Side chains at the interface of a minibinder and a DUF1499 protein

We start with a minibinder of 87 residues whose three helices sit against a surface made mostly of loops. That surface belongs to our target, a DUF1499 domain-containing protein from Verrucomicrobiota. Every structure and binding outcome here is computed, and none is measured.

The target sequence is: MSQTLEPCPNSPNCVSSQSRDPSHQIQPVRFSIASEKAWNTWKELIQAQRNLVTFDADRFHLKATFATPIFRFKDQVTCLLDQESRIIHVRSASNLGYWDLGVNRRRIEHLRSAFDQEIKIQHAH

The starting design is: SEDELVERFSRAFFAVNAASGELIEAEARGDEEARRRLARKFARRHREYRRAGEELLRAVPARPGENESDPDIRFLRILEEYWERQQ

Computed backbone of the complex, before any changes:
Amino acid sequence: MSQTLEPCPNSPNCVSSQSRDPSHQIQPVRFSIASEKAWNTWKELIQAQRNLVTFDADRFHLKATFATPIFRFKDQVTCLLDQESRIIHVRSASNLGYWDLGVNRRRIEHLRSAFDQEIKIQHAH
Amino acid sequence: SEDELVERFSRAFFAVNAASGELIEAEARGDEEARRRLARKFARRHREYRRAGEELLRAVPARPGENESDPDIRFLRILEEYWERQQ
């Protein structure tokens, strides 16, 4: 069975790499290295983030919760590893509210950029 | 004062977010009368948010690298710096 992330609600405080709606779309994490290495690198980058509250992951799924000190809501990041396509699908959404000041999009874009840099270092040529 | 503008923006930001939550709950339970009322409340809170944001942006210029056409990064920086001053 194909694995899918929960769809984004109709509010701007959710982004997903599986969304067809441009207002929610983000790029997935793409890699060409071994999936296990990519997944471990991704997990490590998330675990290093400030304001991480909870983290739970297995071989193909990841769920993490973040709290920002100035906001009264929490953001949930969920990810699915697609070994066949060599991508990590990602979703980041606030648990309530409407406007997140771009925090969810910016979190994922930052993490993906950090992942790309880390993989380049590991595959230096 | 700059702090008064930040406080007004902060209040407006949380008010529009609270109004969104109320509207979503009314839609989920099928309460059409509440939905119409709360949609008007949300629209009002959103206008107040927009105005407070415009005033704040005039008072606090962008830093190098902040996108002038998408001020969310600047708002977040301003709120974070204000919160730090209050600790």

On the binder's first helix, F13 and F14 meet target F71, while N17 and S20 lie along the target loop from G97 to W99. The second helix sets F42 against target Y98, and the third covers target P69, I70, L101 and V103. Each variant mutates the best binder so far, which we call the baseline, and is compared with it.

The first mutation is N to R at position 17. The asparagine rests on target G97 and hydrogen-bonds to the backbone of Y98 and W99. Predicted affinity decreases, so the baseline stays. The variant cannot be placed reliably, perhaps because arginine is too long to make those backbone bonds.

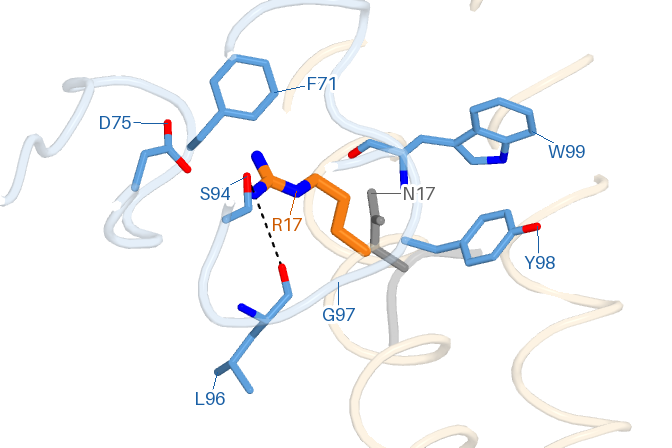
N to R at position 17 near target G97, Y98 and W99, with the old side chain gray, the new one orange and target residues blue. Throughout, dashed lines are the polar contacts of just the one model drawn; the text goes by what most predictions agree on, which may be fewer bonds.

Next is S to L at position 10, where the serine has no consistent contact with the target. The modelled interaction gets stronger, and L10 joins the baseline. Leucine reaches target I70, probably burying hydrophobic surface that serine leaves exposed. Binder F9, F14 and L76 also pick up contacts with target L101, R72 and R106, respectively.

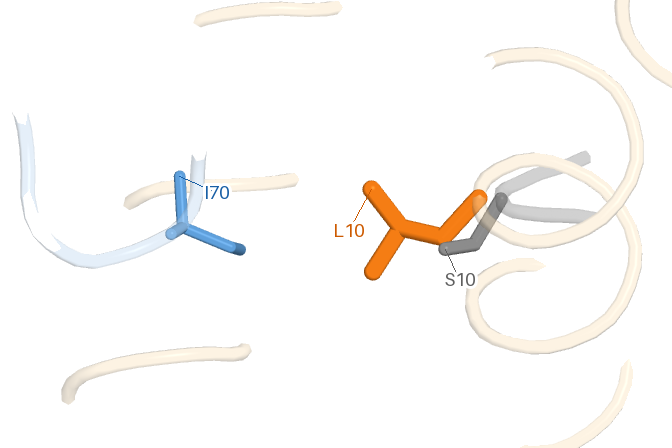
S to L at position 10, beside target I70.

Now we pair F to A at position 13 with F to G at position 14. Binder F13 nestles among target F71, F73, W99 and L101, and F14 leans on target R72. The pair is predicted to be strongly deleterious and is dropped. No dependable binding arrangement emerges. Removing both rings probably hollows out the interface, and glycine may also loosen the helix.

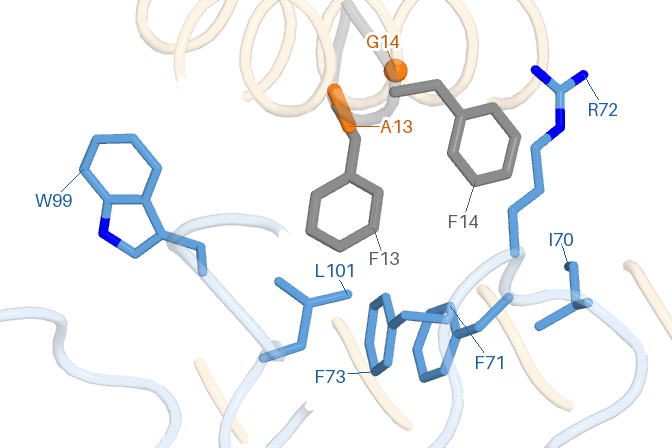
F to A at position 13 and F to G at position 14, overlaid on the baseline's pose near target F71, R72, F73 and W99.

Consider S to W at position 20, where the serine touches target Y98. Predicted affinity increases greatly, and we carry W20 forward. The tryptophan keeps that contact and extends to target S11 and G97, suggesting that its broad ring covers a surface serine cannot span.

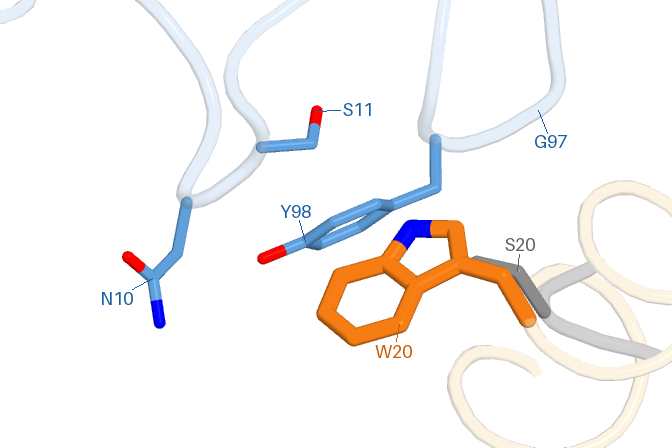
S to W at position 20, with target N10, S11, G97 and Y98.

On the third helix comes D to P at position 72. The aspartate lies against target L101 and hydrogen-bonds to the backbone of G102. The modelled interaction gets weaker, so D72 stays. Proline still touches target L101, but its side chain cannot make the hydrogen bond, a likely source of the loss.

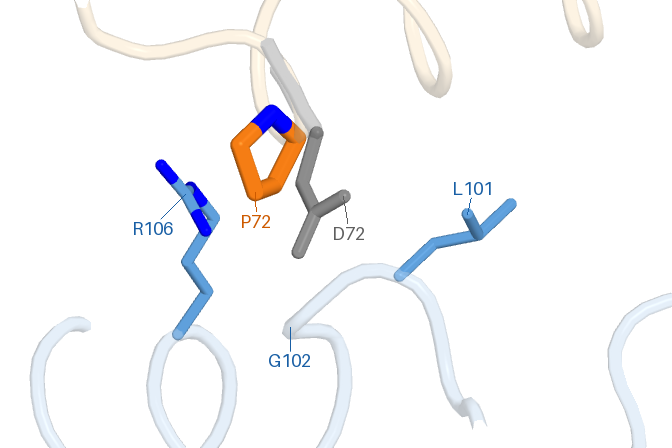
D to P at position 72, with target L101, G102 and R106.

The mutation Y to N at position 49 replaces a ring that rests against target W99. It is predicted to be neutral and is not adopted. Asparagine also touches target W99, binder F9 gains contact with that residue, and binder H46 shifts from it to target Y98. Binder W20 reaches target N10 as well. These adjustments may make up for the missing ring.

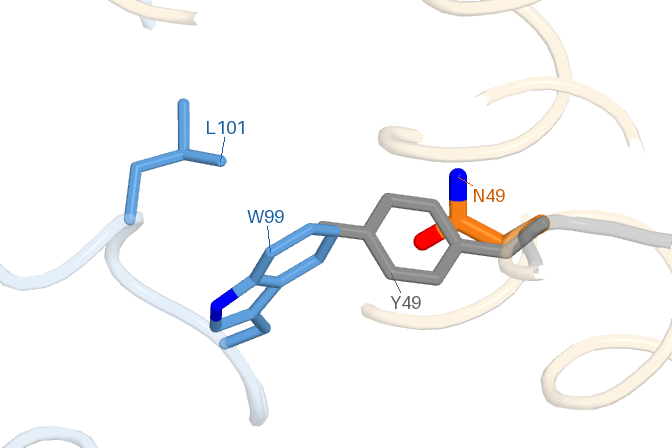
Y to N at position 49, near target W99 and L101.

Now take N to L at position 17 with F to L at position 42. Binder N17 bonds to the backbone of target Y98 and W99, while F42 presses on that same tyrosine. Predicted affinity decreases sharply, and the baseline holds. The binder's placement becomes uncertain. Leucine cannot supply the asparagine's hydrogen bonds, though this variant cannot separate that loss from the loss of the ring.

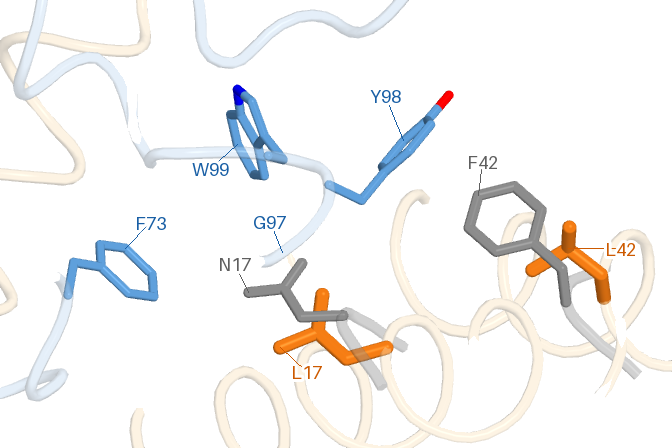
N to L at position 17 and F to L at position 42, with target G97, Y98 and W99.

With F to E at position 13, we return to the ring surrounded by target F71, F73, W99 and L101. The modelled interaction gets much weaker, and we leave the mutation behind. There is no trustworthy complex to inspect, but burying a negative charge among those hydrophobic side chains would probably be costly.

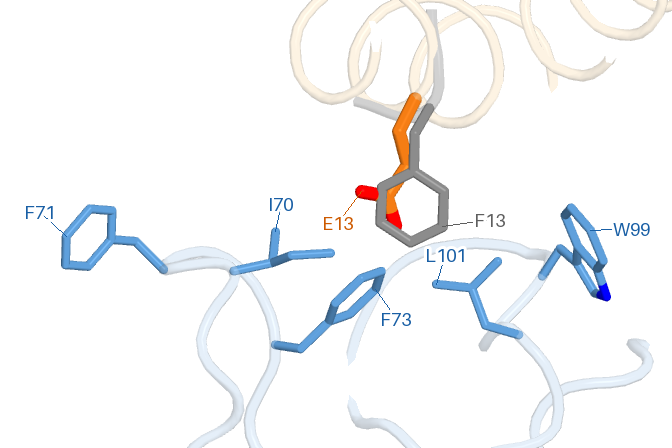
F to E at position 13, among target F71, F73, W99 and L101.

Another variant combines F to L at position 13 with I to G at position 73. The phenylalanine occupies that same cluster, and the isoleucine has no stable target contact in this baseline. Together they are predicted to be beneficial, and both enter the baseline. L13 retains target F71 and W99, G73 grazes target R106, and W20 gains target N10. A smaller hydrophobic residue seems sufficient at position 13, but we cannot credit either mutation alone.

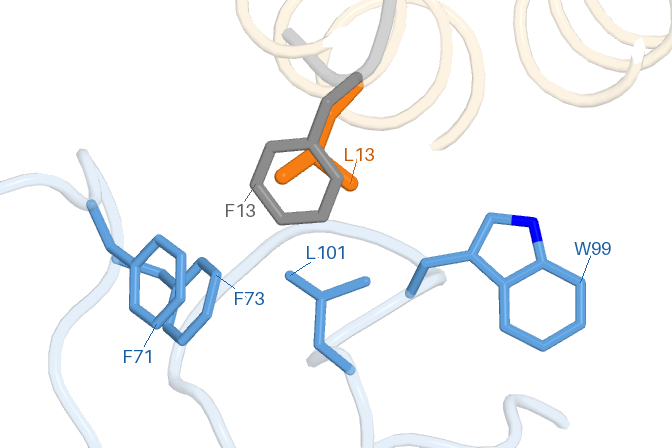
F to L at position 13, with target F71, F73, W99 and L101.

Next we have L to A at position 10 and V to S at position 16. The leucine sits on target I70, while the valine only brushes target W99. Predicted affinity decreases steeply, so neither is kept. S16 forms a hydrogen bond to target W99, but A10 falls out of contact. Binder H46 loses its own hydrogen bond to target W99, D70 its salt bridge to target R106, and L76 its contact with target L101. One new polar bond apparently cannot offset these losses.

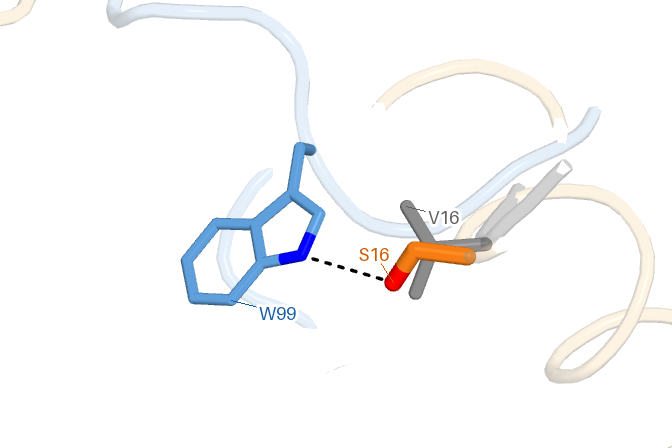
V to S at position 16, beside target W99.

What about W to H at position 20 with E to Q at position 80? The tryptophan spans target N10, S11, G97 and Y98, and the glutamate just reaches target R50. This combination is predicted to be highly deleterious and is set aside. H20 keeps only target Y98, while Q80 skims target R50 as before. The smaller ring is the likelier cause, although it is not tested alone.

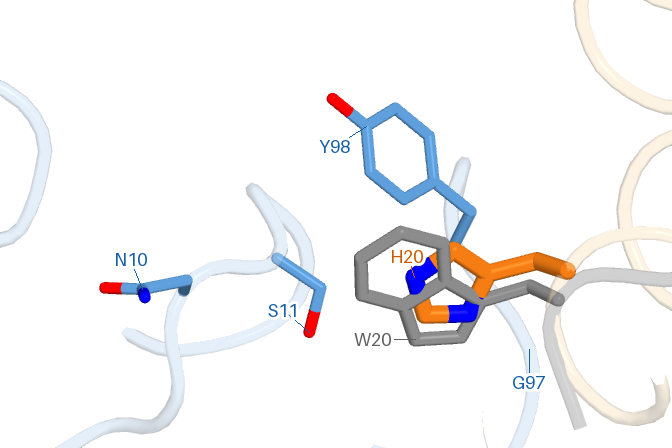
W to H at position 20, with target N10, S11, G97 and Y98.

We turn to F to K at position 42 and L to F at position 79. Binder F42 contacts target Y98, and L79 contacts target I70 and F71. The modelled interaction gets far weaker, leaving the baseline unchanged. F79 adds target L101, but K42 has no lasting partner on the target. Neighbors shift too: among other changes, binder Y49 replaces H46 in hydrogen-bonding to target W99, and L13 loses target F71. Lost aromatic packing, crowding by the new ring, or both could be responsible.

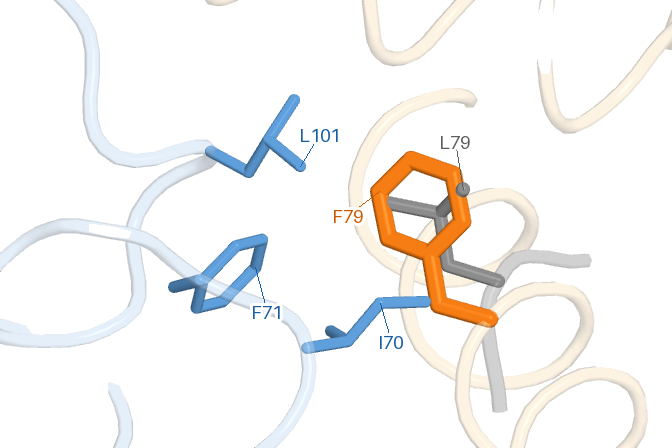
L to F at position 79, with target I70, F71 and L101.

In Y to S at position 49, we again replace the tyrosine lying on target W99. Predicted affinity is essentially unchanged, and Y49 remains. Serine still touches that tryptophan, and binder F9 and R50 gain contact with it as H46 lets go. Together with the asparagine result, this suggests that position 49 does not need a ring.

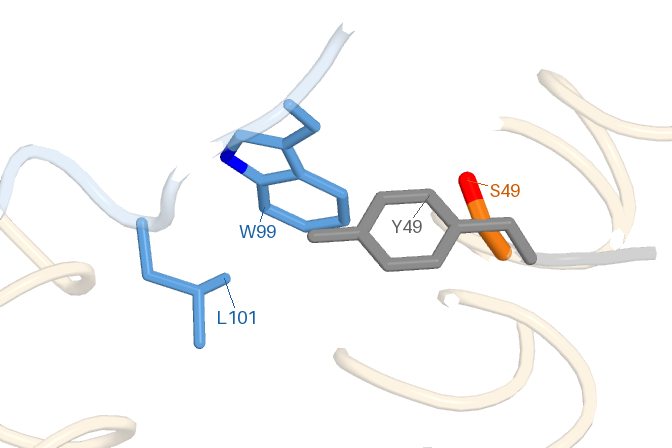
Y to S at position 49, near target W99 and L101.

Then comes F to I at position 14, where the ring lies against target R72. The result is a large decrease in predicted affinity, so we keep F14. Isoleucine still touches the arginine, though W20 loses target N10 and D70 loses its salt bridge to target R106. The contacts alone do not explain so large an effect. A flat aromatic face may suit arginine better than a branched side chain does.

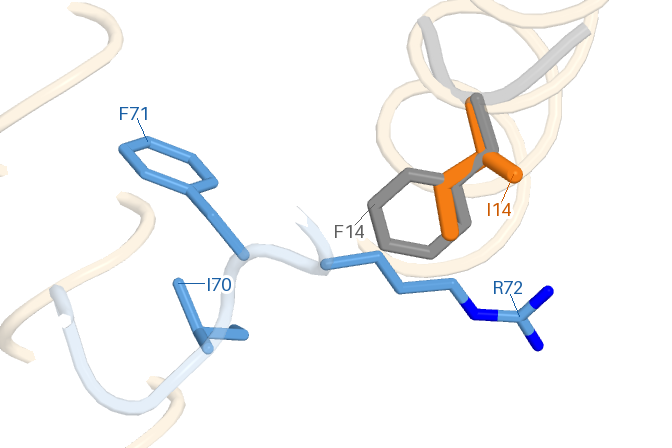
F to I at position 14, with target I70, F71 and R72.

The mutation L to Q at position 10 changes a residue that packs against target I70. The modelled interaction is about as strong as before, and the baseline keeps leucine. Glutamine hydrogen-bonds to the backbone of target I70, which may compensate for the missing packing and for lost contacts elsewhere with target N10, L101 and R106.

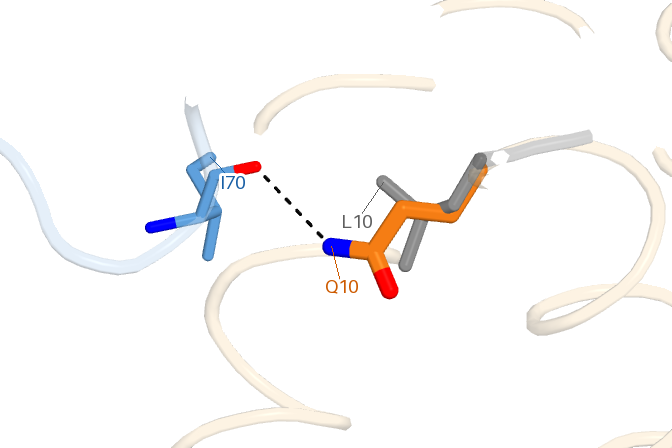
L to Q at position 10, beside target I70.

Now N to L at position 17 appears alone, replacing the asparagine bonded to the backbone of target Y98 and W99. It is predicted to be severely deleterious and is discarded. No convincing complex results. Since leucine is close to asparagine in size, the missing hydrogen bonds are the likely reason.

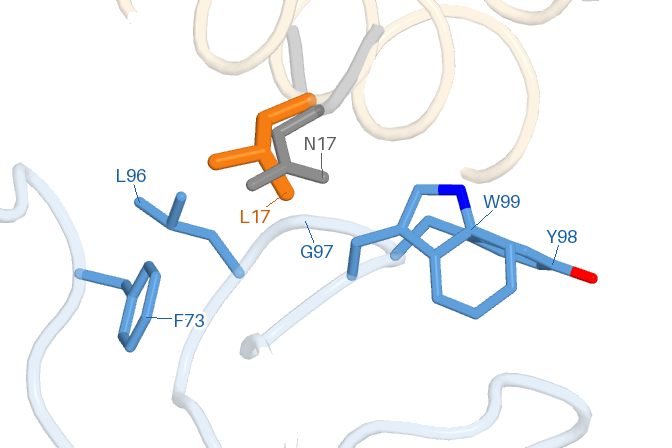
N to L at position 17, overlaid on the baseline's pose near target G97, Y98 and W99.

Take W to T at position 20 together with W to L at position 83. Binder W20 covers target N10, S11, G97 and Y98, and W83 covers target P69 and I70. Predicted affinity decreases markedly, so both tryptophans stay. The variant has no well-defined position on the target, plausibly because it loses broad contacts on two separate patches.

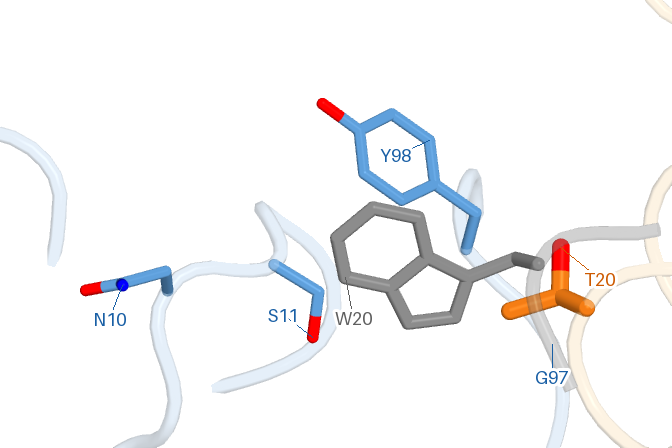
W to T at position 20, with target N10, S11, G97 and Y98.

The best design overall therefore carries S to L at position 10, F to L at position 13, S to W at position 20 and I to G at position 73. Its modelled interaction is far stronger than that of the start, and its interface is predicted with confidence.

Its sequence is: SEDELVERFLRALFAVNAAWGELIEAEARGDEEARRRLARKFARRHREYRRAGEELLRAVPARPGENESDPDGRFLRILEEYWERQQ

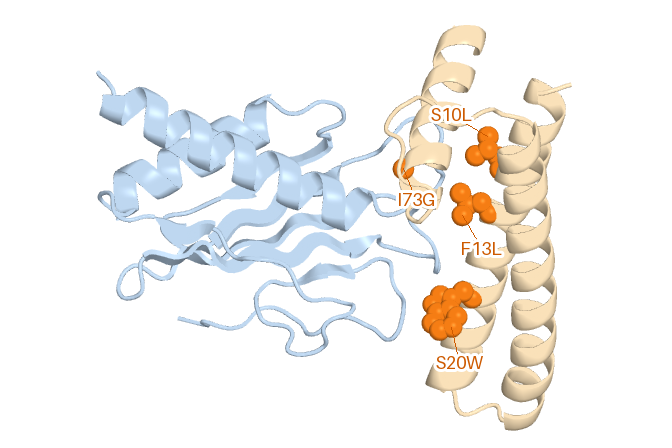
The whole final complex, with the target pale blue, the binder pale orange and side chains that differ from the start as orange spheres.

So what does this target want? Along its loop from G97 to W99, the predictions favor asparagine at binder position 17 for backbone hydrogen bonds and tryptophan at 20 for broad coverage, probably supported by phenylalanine at 42. They favor a hydrophobic residue at 13, phenylalanine at 14 against target R72, and a side chain at 10 long enough to reach target I70, whether leucine or glutamine. On the binder's third helix, aspartate is preferred to proline at 72, while F75, L76, L79, Y82 and W83 cover the target's hydrophobic surface, though their individual contributions are untested. Position 49 tolerates small polar residues.

The predictions argue against arginine or leucine at 17, a negative charge at 13, isoleucine at 14 and smaller side chains at 20. Paired mutations also suggest caution about shortening position 10 or removing the rings at 42 and 83.